# Side-chain replacements in a nanobody against a bacterial J domain-containing protein

Target, possibly one domain of the protein: MNHINRCYEILGLQPGVTLEQVKQAYRDLTMVWHPDRFSHNPRLQEKAQEELKKINEAYEVLKSSTFSASANTHSSSSASSTDERSDSQKTRQSNSY

Starting nanobody (VHH): DVQLVESGGGVVQPGGSLRLSCVASGYTYRILEMGWYRQAPGKEREKVAHIIVLGLIDYADSAKGRFTISRDESKNTVYLQMNSLRPEDTAAYYCRAFVGGSGQYYWGQGTLVTVSS

Backbone model:
């Protein structure tokens, strides 16, 4: 819950927006922070790379969560009570082995 | 209907100062970038300065030390303080913004700055 909300915050979104809005926010932010825009200033380029890493990670979390929720419309509520970590948590329904 | 309206241009003597303003309206998504570009007659439009989300500021070399960009988020306004103006700063100055959700840049119609004696 808190981790998912943080991923929305990184993309500048409210929780519960559509996957298309998540994808658009991701594209917007990768355009704005593209490292090539800052090749003239290594310090800014490093910051851009750090922001892009956070943006990419948040996007992957939200993309997986939104896809899983869409796929599990009927049964997902019984859930994943033990979902404590991002990737390990996803394994509680899929496979962490 | 995103609209950007610039103001503050005019005629000034060399060494003088002007402050440009750009007010954004009509957007429903977060503005991820606002900034200033200029185009002198017969030349390509070039970056002057911009502010990116999280407050990161980037200046063109020609603007460093003389121009200061700032933003008042409560008024959705970006400013360009131009000091020590030179004849080569004569140009149309355009505001540009990147509006999230739209995936697009938007331009104002420009304000003219003329530096001459």
């Amino acid at each position: 819950m808190n981790h998912i909300n943080r991923c929305y915050e990184i993309l500048g979104l409210q929780p519960g927006v559509t996957l298309e809005q998540v994808k658009q926010a991701y594209r917007d932010l990768t355009m704005v922070w593209h490292p090539d825009r800052f090749s003239h200033n290594p310090r800014l380029q490093e910051k851009a790379q750090e922001e892009l890493k956070k943006i990419n990670e948040a996007y992957e979390v939200l993309k997986s969560s939104t896809f899983s929720a869409s796929a599990n419309t009927h049964s997902s509520s019984s859930a994943s009570s033990t979902d404590e970590r991002s990737d390990s948590q996803k394994t509680r329904q899929s496979n962490s082995y | 209907d995103v609209q950007l309206v610039e103001s503050g241009g005019g005629v000034v003597q060399p060494g003088g100062s002007l402050r440009l303003s750009c007010v954004a309206s009509g957007y429903t998504y977060r503005i991820l970038e606002m900034g200033w570009y200029r185009q002198a007659p017969g030349k390509e439009r070039e970056k002057v300065a911009h502010i990116i989300v999280l407050g990161l500021i980037d200046y063109a070399d020609s603007a460093k030390g003389r121009f200061t960009i700032s933003r008042d988020e409560s008024k959705n306004t970006v400013y360009l303080q131009m000091n020590s103006l030179r004849p080569e700063d004569t140009a149309a100055y355009y505001c540009r913004a990147f509006v999230g959700g739209s995936g697009q840049y938007y331009w104002g119609q420009g304000t003219l700055v003329t530096v001459s004696s």

The site was mostly helical. The binder's Leu32 (CDR1) and Phe98 (CDR3) covered the target's stretch from Asp28 to Val32, CDR2 lay over the target's Trp33, Phe38 and Leu44, and the binder's Glu33 paired with the target's Arg37.

All structures and binding outcomes here were computed, not measured. Numbering is sequential along each chain, with no antibody scheme. Replaced residues are the binder's, and their contact partners are the target's.

## Glutamine in place of Gly101

Gly101, in CDR3, hydrogen-bonded to Asp28 through its backbone. With glutamine, predicted binding was improved, and the replacement was kept. The backbone bond survived, while the new side chain lay along Gln21 and Gln24 and bonded to the Gln21 backbone. A long, polar residue probably suited this polar helix surface.

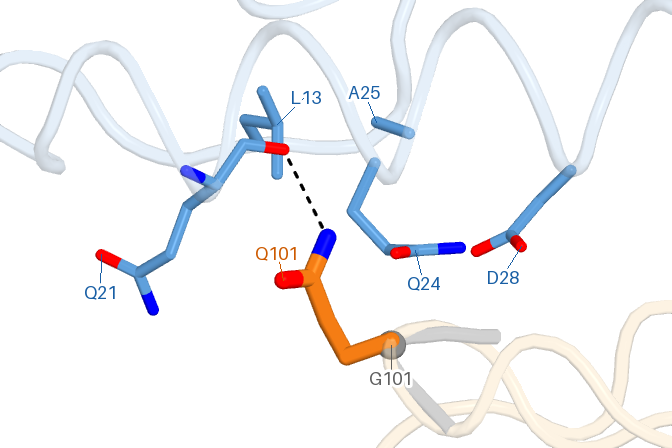
Glutamine in place of Gly101 near Gln21, Gln24 and Asp28, with the old residue gray, the new one orange and target residues blue. These views use one predicted model apiece and draw its polar contacts as dashes; the text counts only contacts that most of the models share.

## Leucine in place of Tyr59, tryptophan in place of Phe98

Tyr59, in CDR2, grazed His40, and Phe98 rested on Asp28, Met31 and Val32. This variant scored far below the best design so far and was dropped. Leu59 had no lasting contact, Trp98 traded Asp28 for Arg37, and several CDR2 contacts disappeared. The larger ring may have displaced the binder, though neither replacement was tested alone.

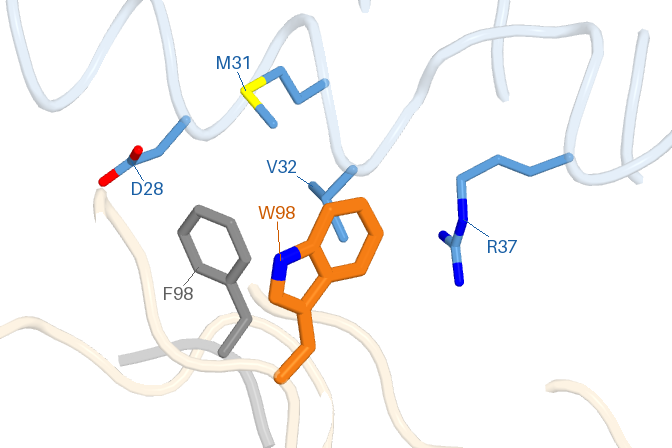
Tryptophan in place of Phe98, with Asp28, Met31, Val32 and Arg37.

## Arginine in place of Leu54, serine in place of Gly103

Leu54, in CDR2, lay against Trp33 and Glu51, while Gly103, in CDR3, brushed Gln24 and Asp28. Predicted affinity was higher, and both replacements were carried forward. Arg54 formed a salt bridge with Glu51 and reached Ile10, despite the target's positive Arg6 and Lys54 nearby. Ser103 hydrogen-bonded to Gln24 and Asp28. Either gain could have outweighed the contacts lost at the binder's His50 and Val53.

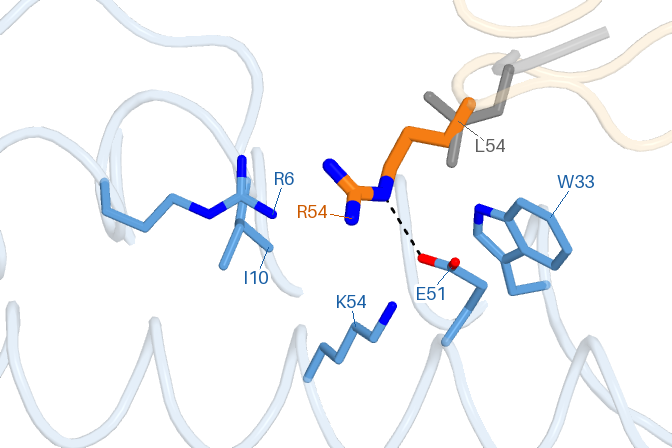
Arginine in place of Leu54, with Arg6, Ile10, Trp33, Glu51 and Lys54.

## Glycine in place of Leu56, alanine in place of Ser102

Leu56, in CDR2, sat against Trp33, Phe38 and Leu44; Ser102, in CDR3, had no consistent partner. The variant was superior by the score and became the best design so far. Gly56 made only glancing contacts, and Ala102 remained free. However, the binder gained hydrogen bonds from Tyr29 to Gln21 and, involving backbone atoms, from Val53 to Trp33 and Arg54 to Lys47. Removing the leucine may have let CDR2 settle closer, although the alanine's share is unknown.

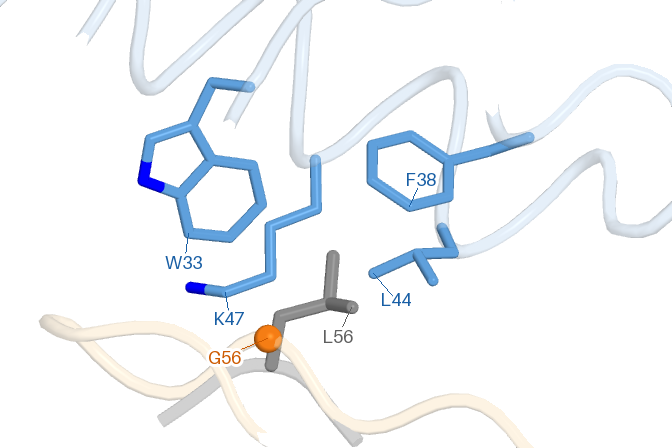
Glycine in place of Leu56, with Trp33, Phe38, Leu44 and Lys47.

## Methionine in place of Gly100, leucine in place of Gln101

In CDR3, Gly100 skimmed Asp28, and Gln101 engaged Gln21, Gln24 and Asp28. Predicted binding was essentially unchanged, so the pair was not adopted. Met100 reached Gly12, Leu13, Ala25 and Asp28. Leu101 added Ala25 but could not bond to the Gln21 backbone, and the binder's Val53 lost its bond too. Extra nonpolar contact may have just offset those losses.

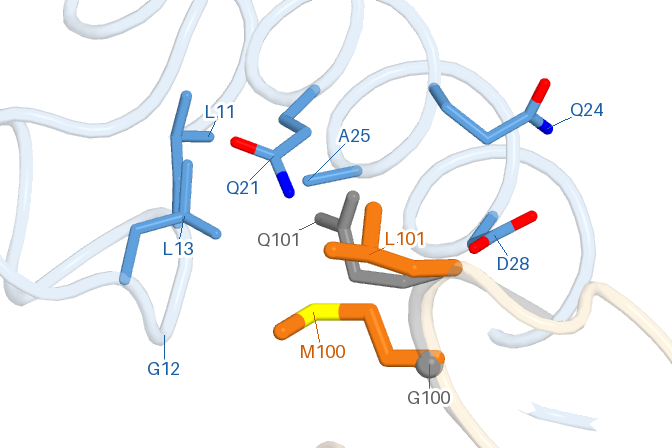
Methionine in place of Gly100 and leucine in place of Gln101 near Leu13, Gln21, Ala25 and Asp28, with the old binder laid onto the new pose.

## Lysine in place of Leu32, histidine in place of Gly100

Leu32 covered Asp28, Leu29 and Val32, whereas Gly100 hardly met Asp28. The result was expected to be a much weaker binder and was discarded. His100 touched Ala25 and bonded to Asp28, but Lys32 lost Asp28, and the bonds from the binder's Tyr29 and Val53 vanished. Placing a charge against nonpolar Leu29 and Val32 was a plausible cost.

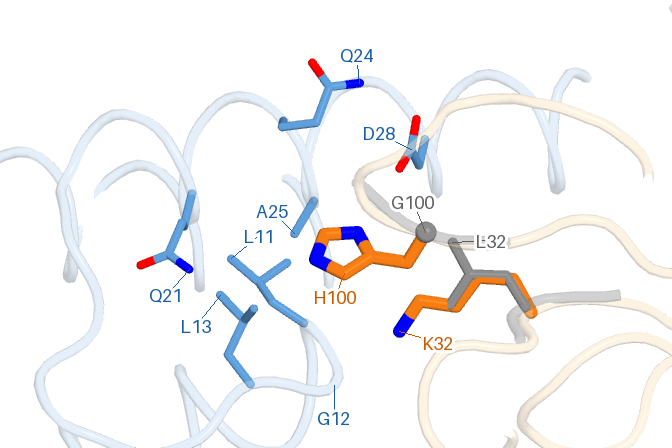
Lysine in place of Leu32 and histidine in place of Gly100, near Leu13, Ala25 and Asp28.

## Glutamate in place of His50

His50, in CDR2, was by now only lightly touching Arg37 and Phe38. The variant scored about level with the best design so far and was not kept. Glu50 did form a salt bridge with Arg37, but that arginine already had the binder's Glu33 as a partner, so a second acid perhaps added little.

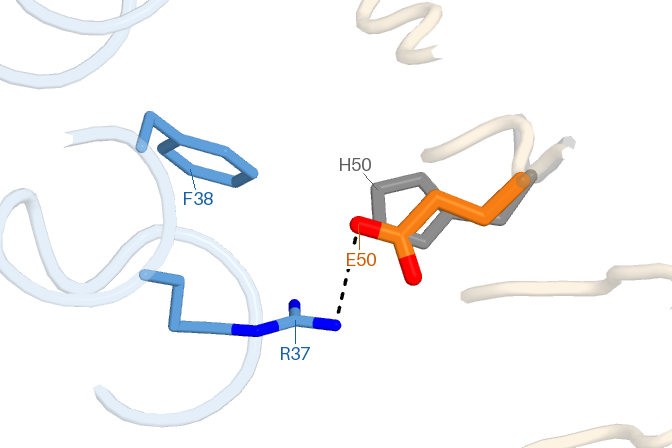
Glutamate in place of His50, with Arg37 and Phe38.

## Methionine in place of Glu33, valine in place of Ile57

Glu33, in CDR1, held the salt bridge to Arg37, and Ile57, in CDR2, grazed Leu44. Predicted affinity was lower, and neither replacement stayed. Met33 lay against Val32 and Arg37, Val57 still grazed Leu44, and the binder's Val53 and Asp58 each lost a hydrogen bond. The missing charge pair seemed the likelier cause.

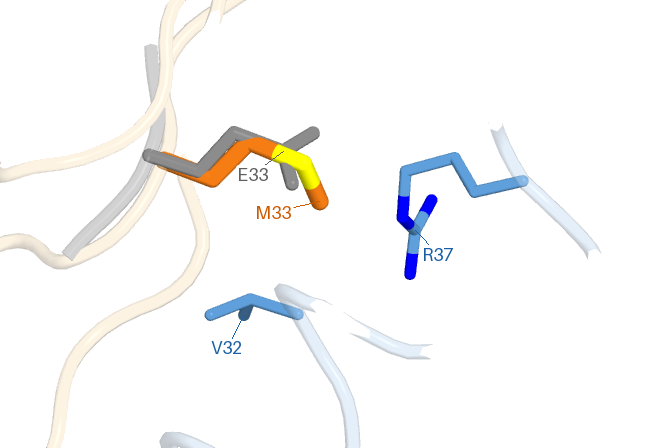
Methionine in place of Glu33, with Val32 and Arg37.

## Aspartate in place of Glu33, proline in place of Gln104

Glu33 paired with Arg37, while Gln104, in CDR3, had no regular contact. Predicted binding was sharply reduced, and the variant was set aside. Asp33 kept the salt bridge and Pro104 stayed clear of the target, yet the binder's Tyr29, Leu32 and Asp58 each lost a contact. The shorter acid might have shifted the binder, or proline might have distorted CDR3; the contacts did not settle which.

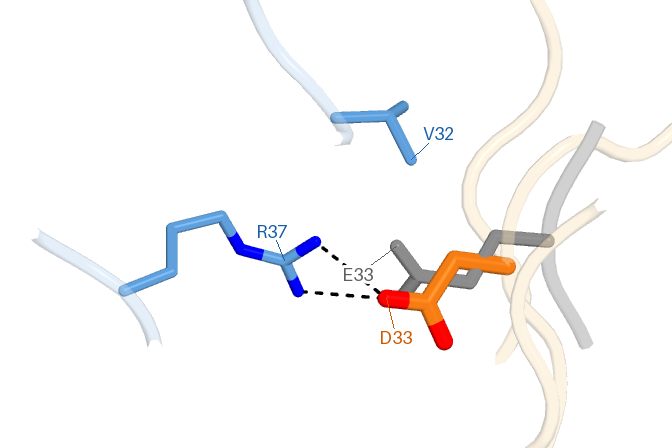
Aspartate in place of Glu33, with Val32 and Arg37.

## Glutamate in place of Arg54, leucine in place of Phe98

Arg54 bridged to Glu51 and made a backbone bond with Lys47; Phe98 spanned Asp28, Met31 and Val32. This pair was far inferior by the score and was dropped. Glu54 kept the backbone bond but set its negative charge beside Glu51, and Leu98 reached only Met31. Repulsion and thinner packing could both have contributed.

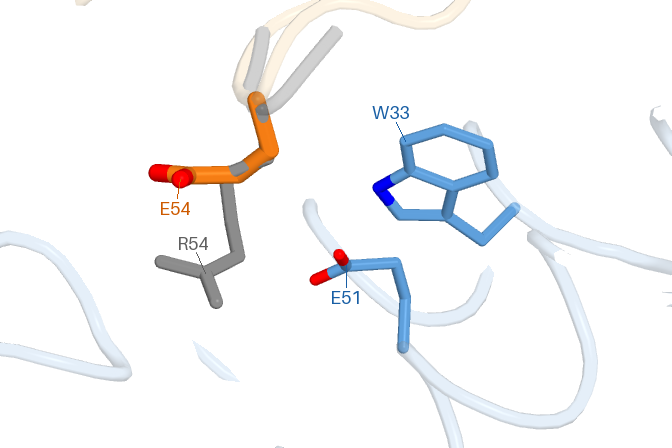
Glutamate in place of Arg54, with Trp33 and Glu51, the old binder laid onto the new pose.

## Isoleucine in place of Leu32, leucine in place of Ile52

Leu32 met Asp28, Leu29 and Val32, and Ile52, in CDR2, met Val32, Trp33 and Phe38. Predicted affinity hardly moved, leaving the best design so far in place. Ile32 retained the same partners, while Leu52 gave up Phe38 and the binder's Val53 lost its bond. This patch apparently tolerated different branching at similar size and hydrophobicity.

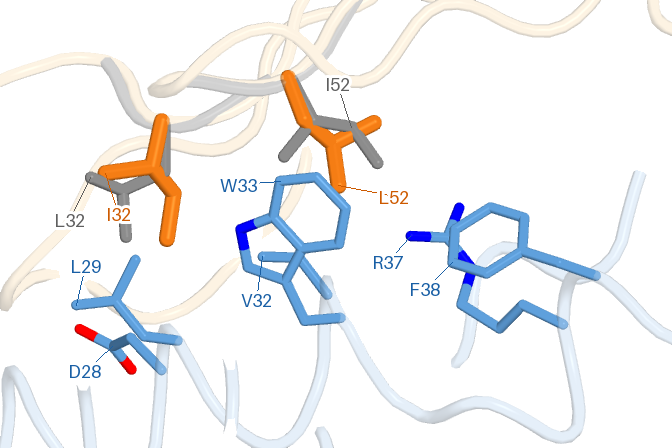
Isoleucine in place of Leu32 and leucine in place of Ile52 near Leu29, Val32, Trp33 and Phe38, with the old binder laid onto the new pose.

## Tryptophan in place of Asp58, threonine in place of Arg96

Asp58, in CDR2, hydrogen-bonded to His40 and Asn41 and touched Leu44. Arg96, in CDR3, sat near the similarly charged Arg37. The variant scored below the best design so far and was not retained. Trp58 met Phe38 and bonded to the Ser39 backbone instead. Thr96 made no contact, but the binder's own Lys47 now approached Arg37. Losing aspartate's bonds to the target loop may have mattered most.

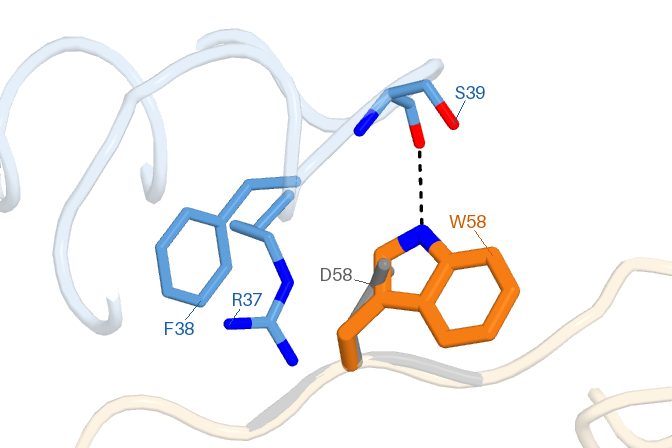
Tryptophan in place of Asp58, with Arg37, Phe38 and Ser39, the old binder laid onto the new pose.

## Isoleucine in place of Phe98, glutamine in place of Tyr105

Phe98 lay across Asp28, Met31 and Val32, and Tyr105, in CDR3, brushed Arg37. A weaker binder was expected from this pair, which was abandoned. Ile98 only skimmed Val32 and Arg37, and Gln105 lost touch with the target. Phenylalanine's flat ring probably fitted the helix better, but the tyrosine's removal could also have accounted for the decline.

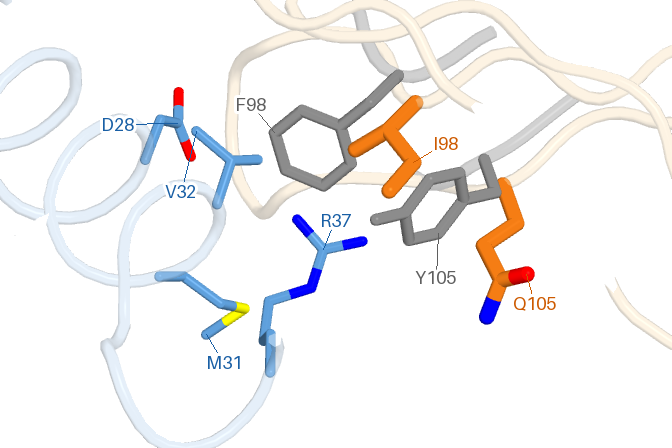
Isoleucine in place of Phe98 and glutamine in place of Tyr105, with Asp28, Met31, Val32 and Arg37.

## Lysine in place of Tyr105

Tyr105 had only its light contact with Arg37. With lysine there, predicted binding was reduced, so tyrosine stayed. Lys105 found no stable partner, and the binder's Tyr29 and Gln101 both lost contacts with Gln21. These distant losses suggested that the tyrosine helped to position CDR3.

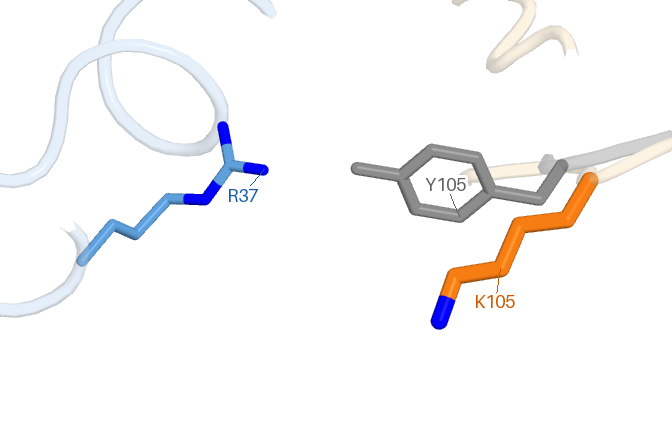
Lysine in place of Tyr105, with Arg37.

## Isoleucine in place of Arg96

Arg96 held a positive charge near Arg37. Predicted binding was effectively unchanged, and the replacement was not taken up. Ile96 made no lasting contact, and nothing else was gained or lost. The apparent repulsion had probably cost little, perhaps because the binder's Glu33 compensated for it.

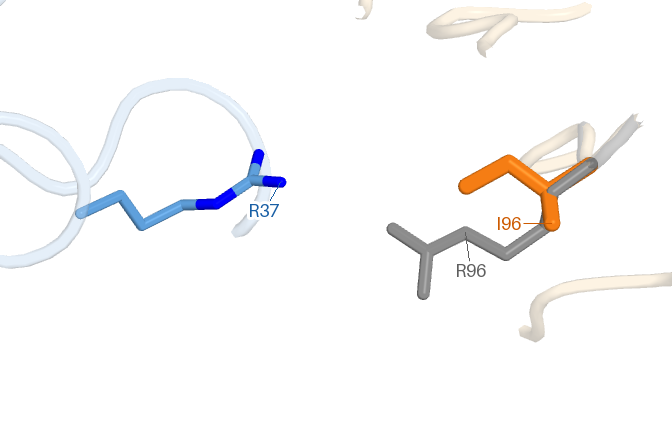
Isoleucine in place of Arg96, with Arg37.

## Lysine in place of Leu32, threonine in place of Ser103

Leu32 rested on Asp28, Leu29 and Val32, and Ser103 bonded to Gln24 and Asp28. Predicted affinity was much lower, and both replacements were dropped. Lys32 retained only Val32, Thr103 merely grazed Met31, and the binder's Tyr29 and Gln101 lost their bonds to Gln21. Both variants carrying Lys32 thus fell steeply, which implicated the lysine without isolating it.

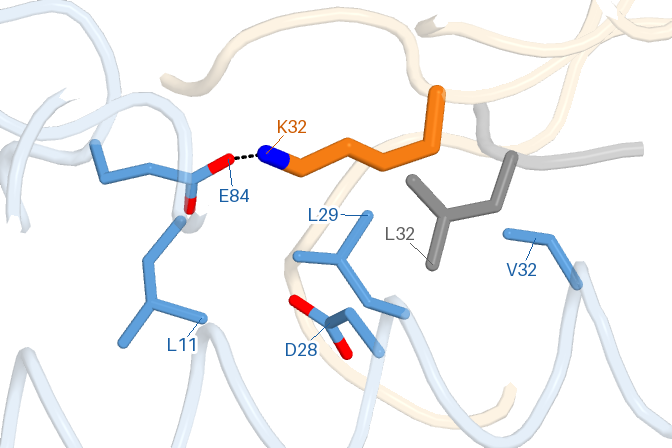
Lysine in place of Leu32, near Asp28, Leu29 and Val32.

## Tyrosine in place of Ile57, aspartate in place of Ser103

Ile57 lightly touched Leu44, and Ser103 bonded to Gln24 and Asp28. The variant was inferior by the score and went no further. Tyr57 gained packing and a backbone bond with Arg43, but Asp103 lost serine's bonds and only brushed Met31. Since threonine had lost them too, serine's small size may have been important, and Asp28 may also have repelled the acid.

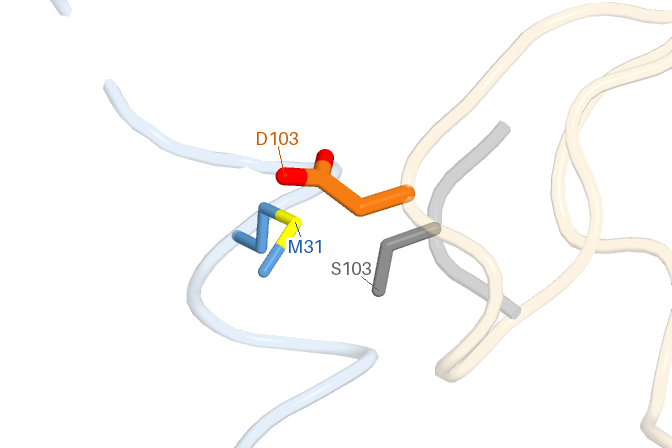
Aspartate in place of Ser103, with Met31, the old binder laid onto the new pose.

## Asparagine in place of Gly56, proline in place of Gly100

Gly56 skimmed Trp33, Leu44 and Lys47, and Gly100 skimmed Asp28. This variant scored far below the best design so far and was discarded. Asn56 pressed against Trp33 and Lys47, while Pro100 still just grazed Asp28. The backbone bonds of the binder's Val53 and Arg54, which had arrived with Gly56, disappeared. A side chain at 56 may again have held CDR2 away, though proline could also have strained CDR3.

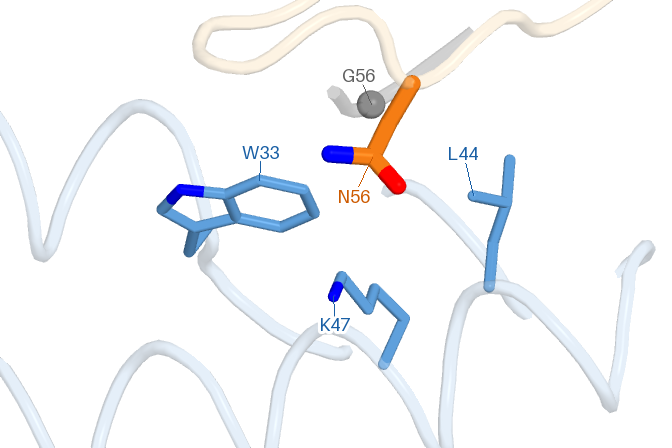
Asparagine in place of Gly56, with Trp33, Leu44 and Lys47.

## The final design

The best design overall carried Arg54, Gly56, Gln101, Ala102 and Ser103. It scored far above the starting nanobody, and its interface was predicted with confidence.

Final sequence: DVQLVESGGGVVQPGGSLRLSCVASGYTYRILEMGWYRQAPGKEREKVAHIIVRGGIDYADSAKGRFTISRDESKNTVYLQMNSLRPEDTAAYYCRAFVGQASQYYWGQGTLVTVSS

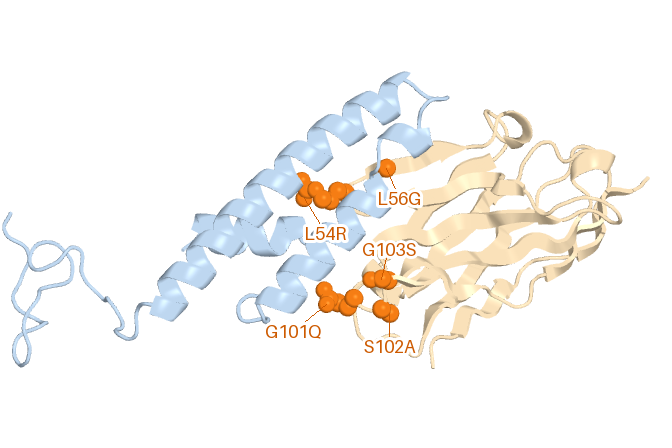
The whole final complex, with the target pale blue, the binder pale orange and side chains that differ from the start as orange spheres.

## What the predictions favor

The predictions favored a nonpolar center: branched aliphatic residues at binder positions 32 and 52 against the target's Leu29, Val32 and Trp33, and phenylalanine at 98 against Met31 and Val32.

Around that center, they favored matched polar partners. The binder's Glu33 paired with the target's Arg37, Arg54 with Glu51, and Asp58 with His40 and Asn41. The binder's Tyr29, Gln101 and Ser103 bonded along the target helix bearing Gln21, Gln24 and Asp28. Glycine at binder position 56 and tyrosine at 105 appeared useful despite little direct contact.

The replacements to avoid were lysine at 32 or 105, an acid at 54, a different side chain at 33, 58, 98 or 103, a side chain at 56, and proline in CDR3. A second acid for Arg37, or removal of the binder's Arg96, brought no predicted gain. Most replacements came in pairs, so these preferences remain inferences; only the benefit of Gln101 and the cost of Lys105 were isolated as changes in predicted binding.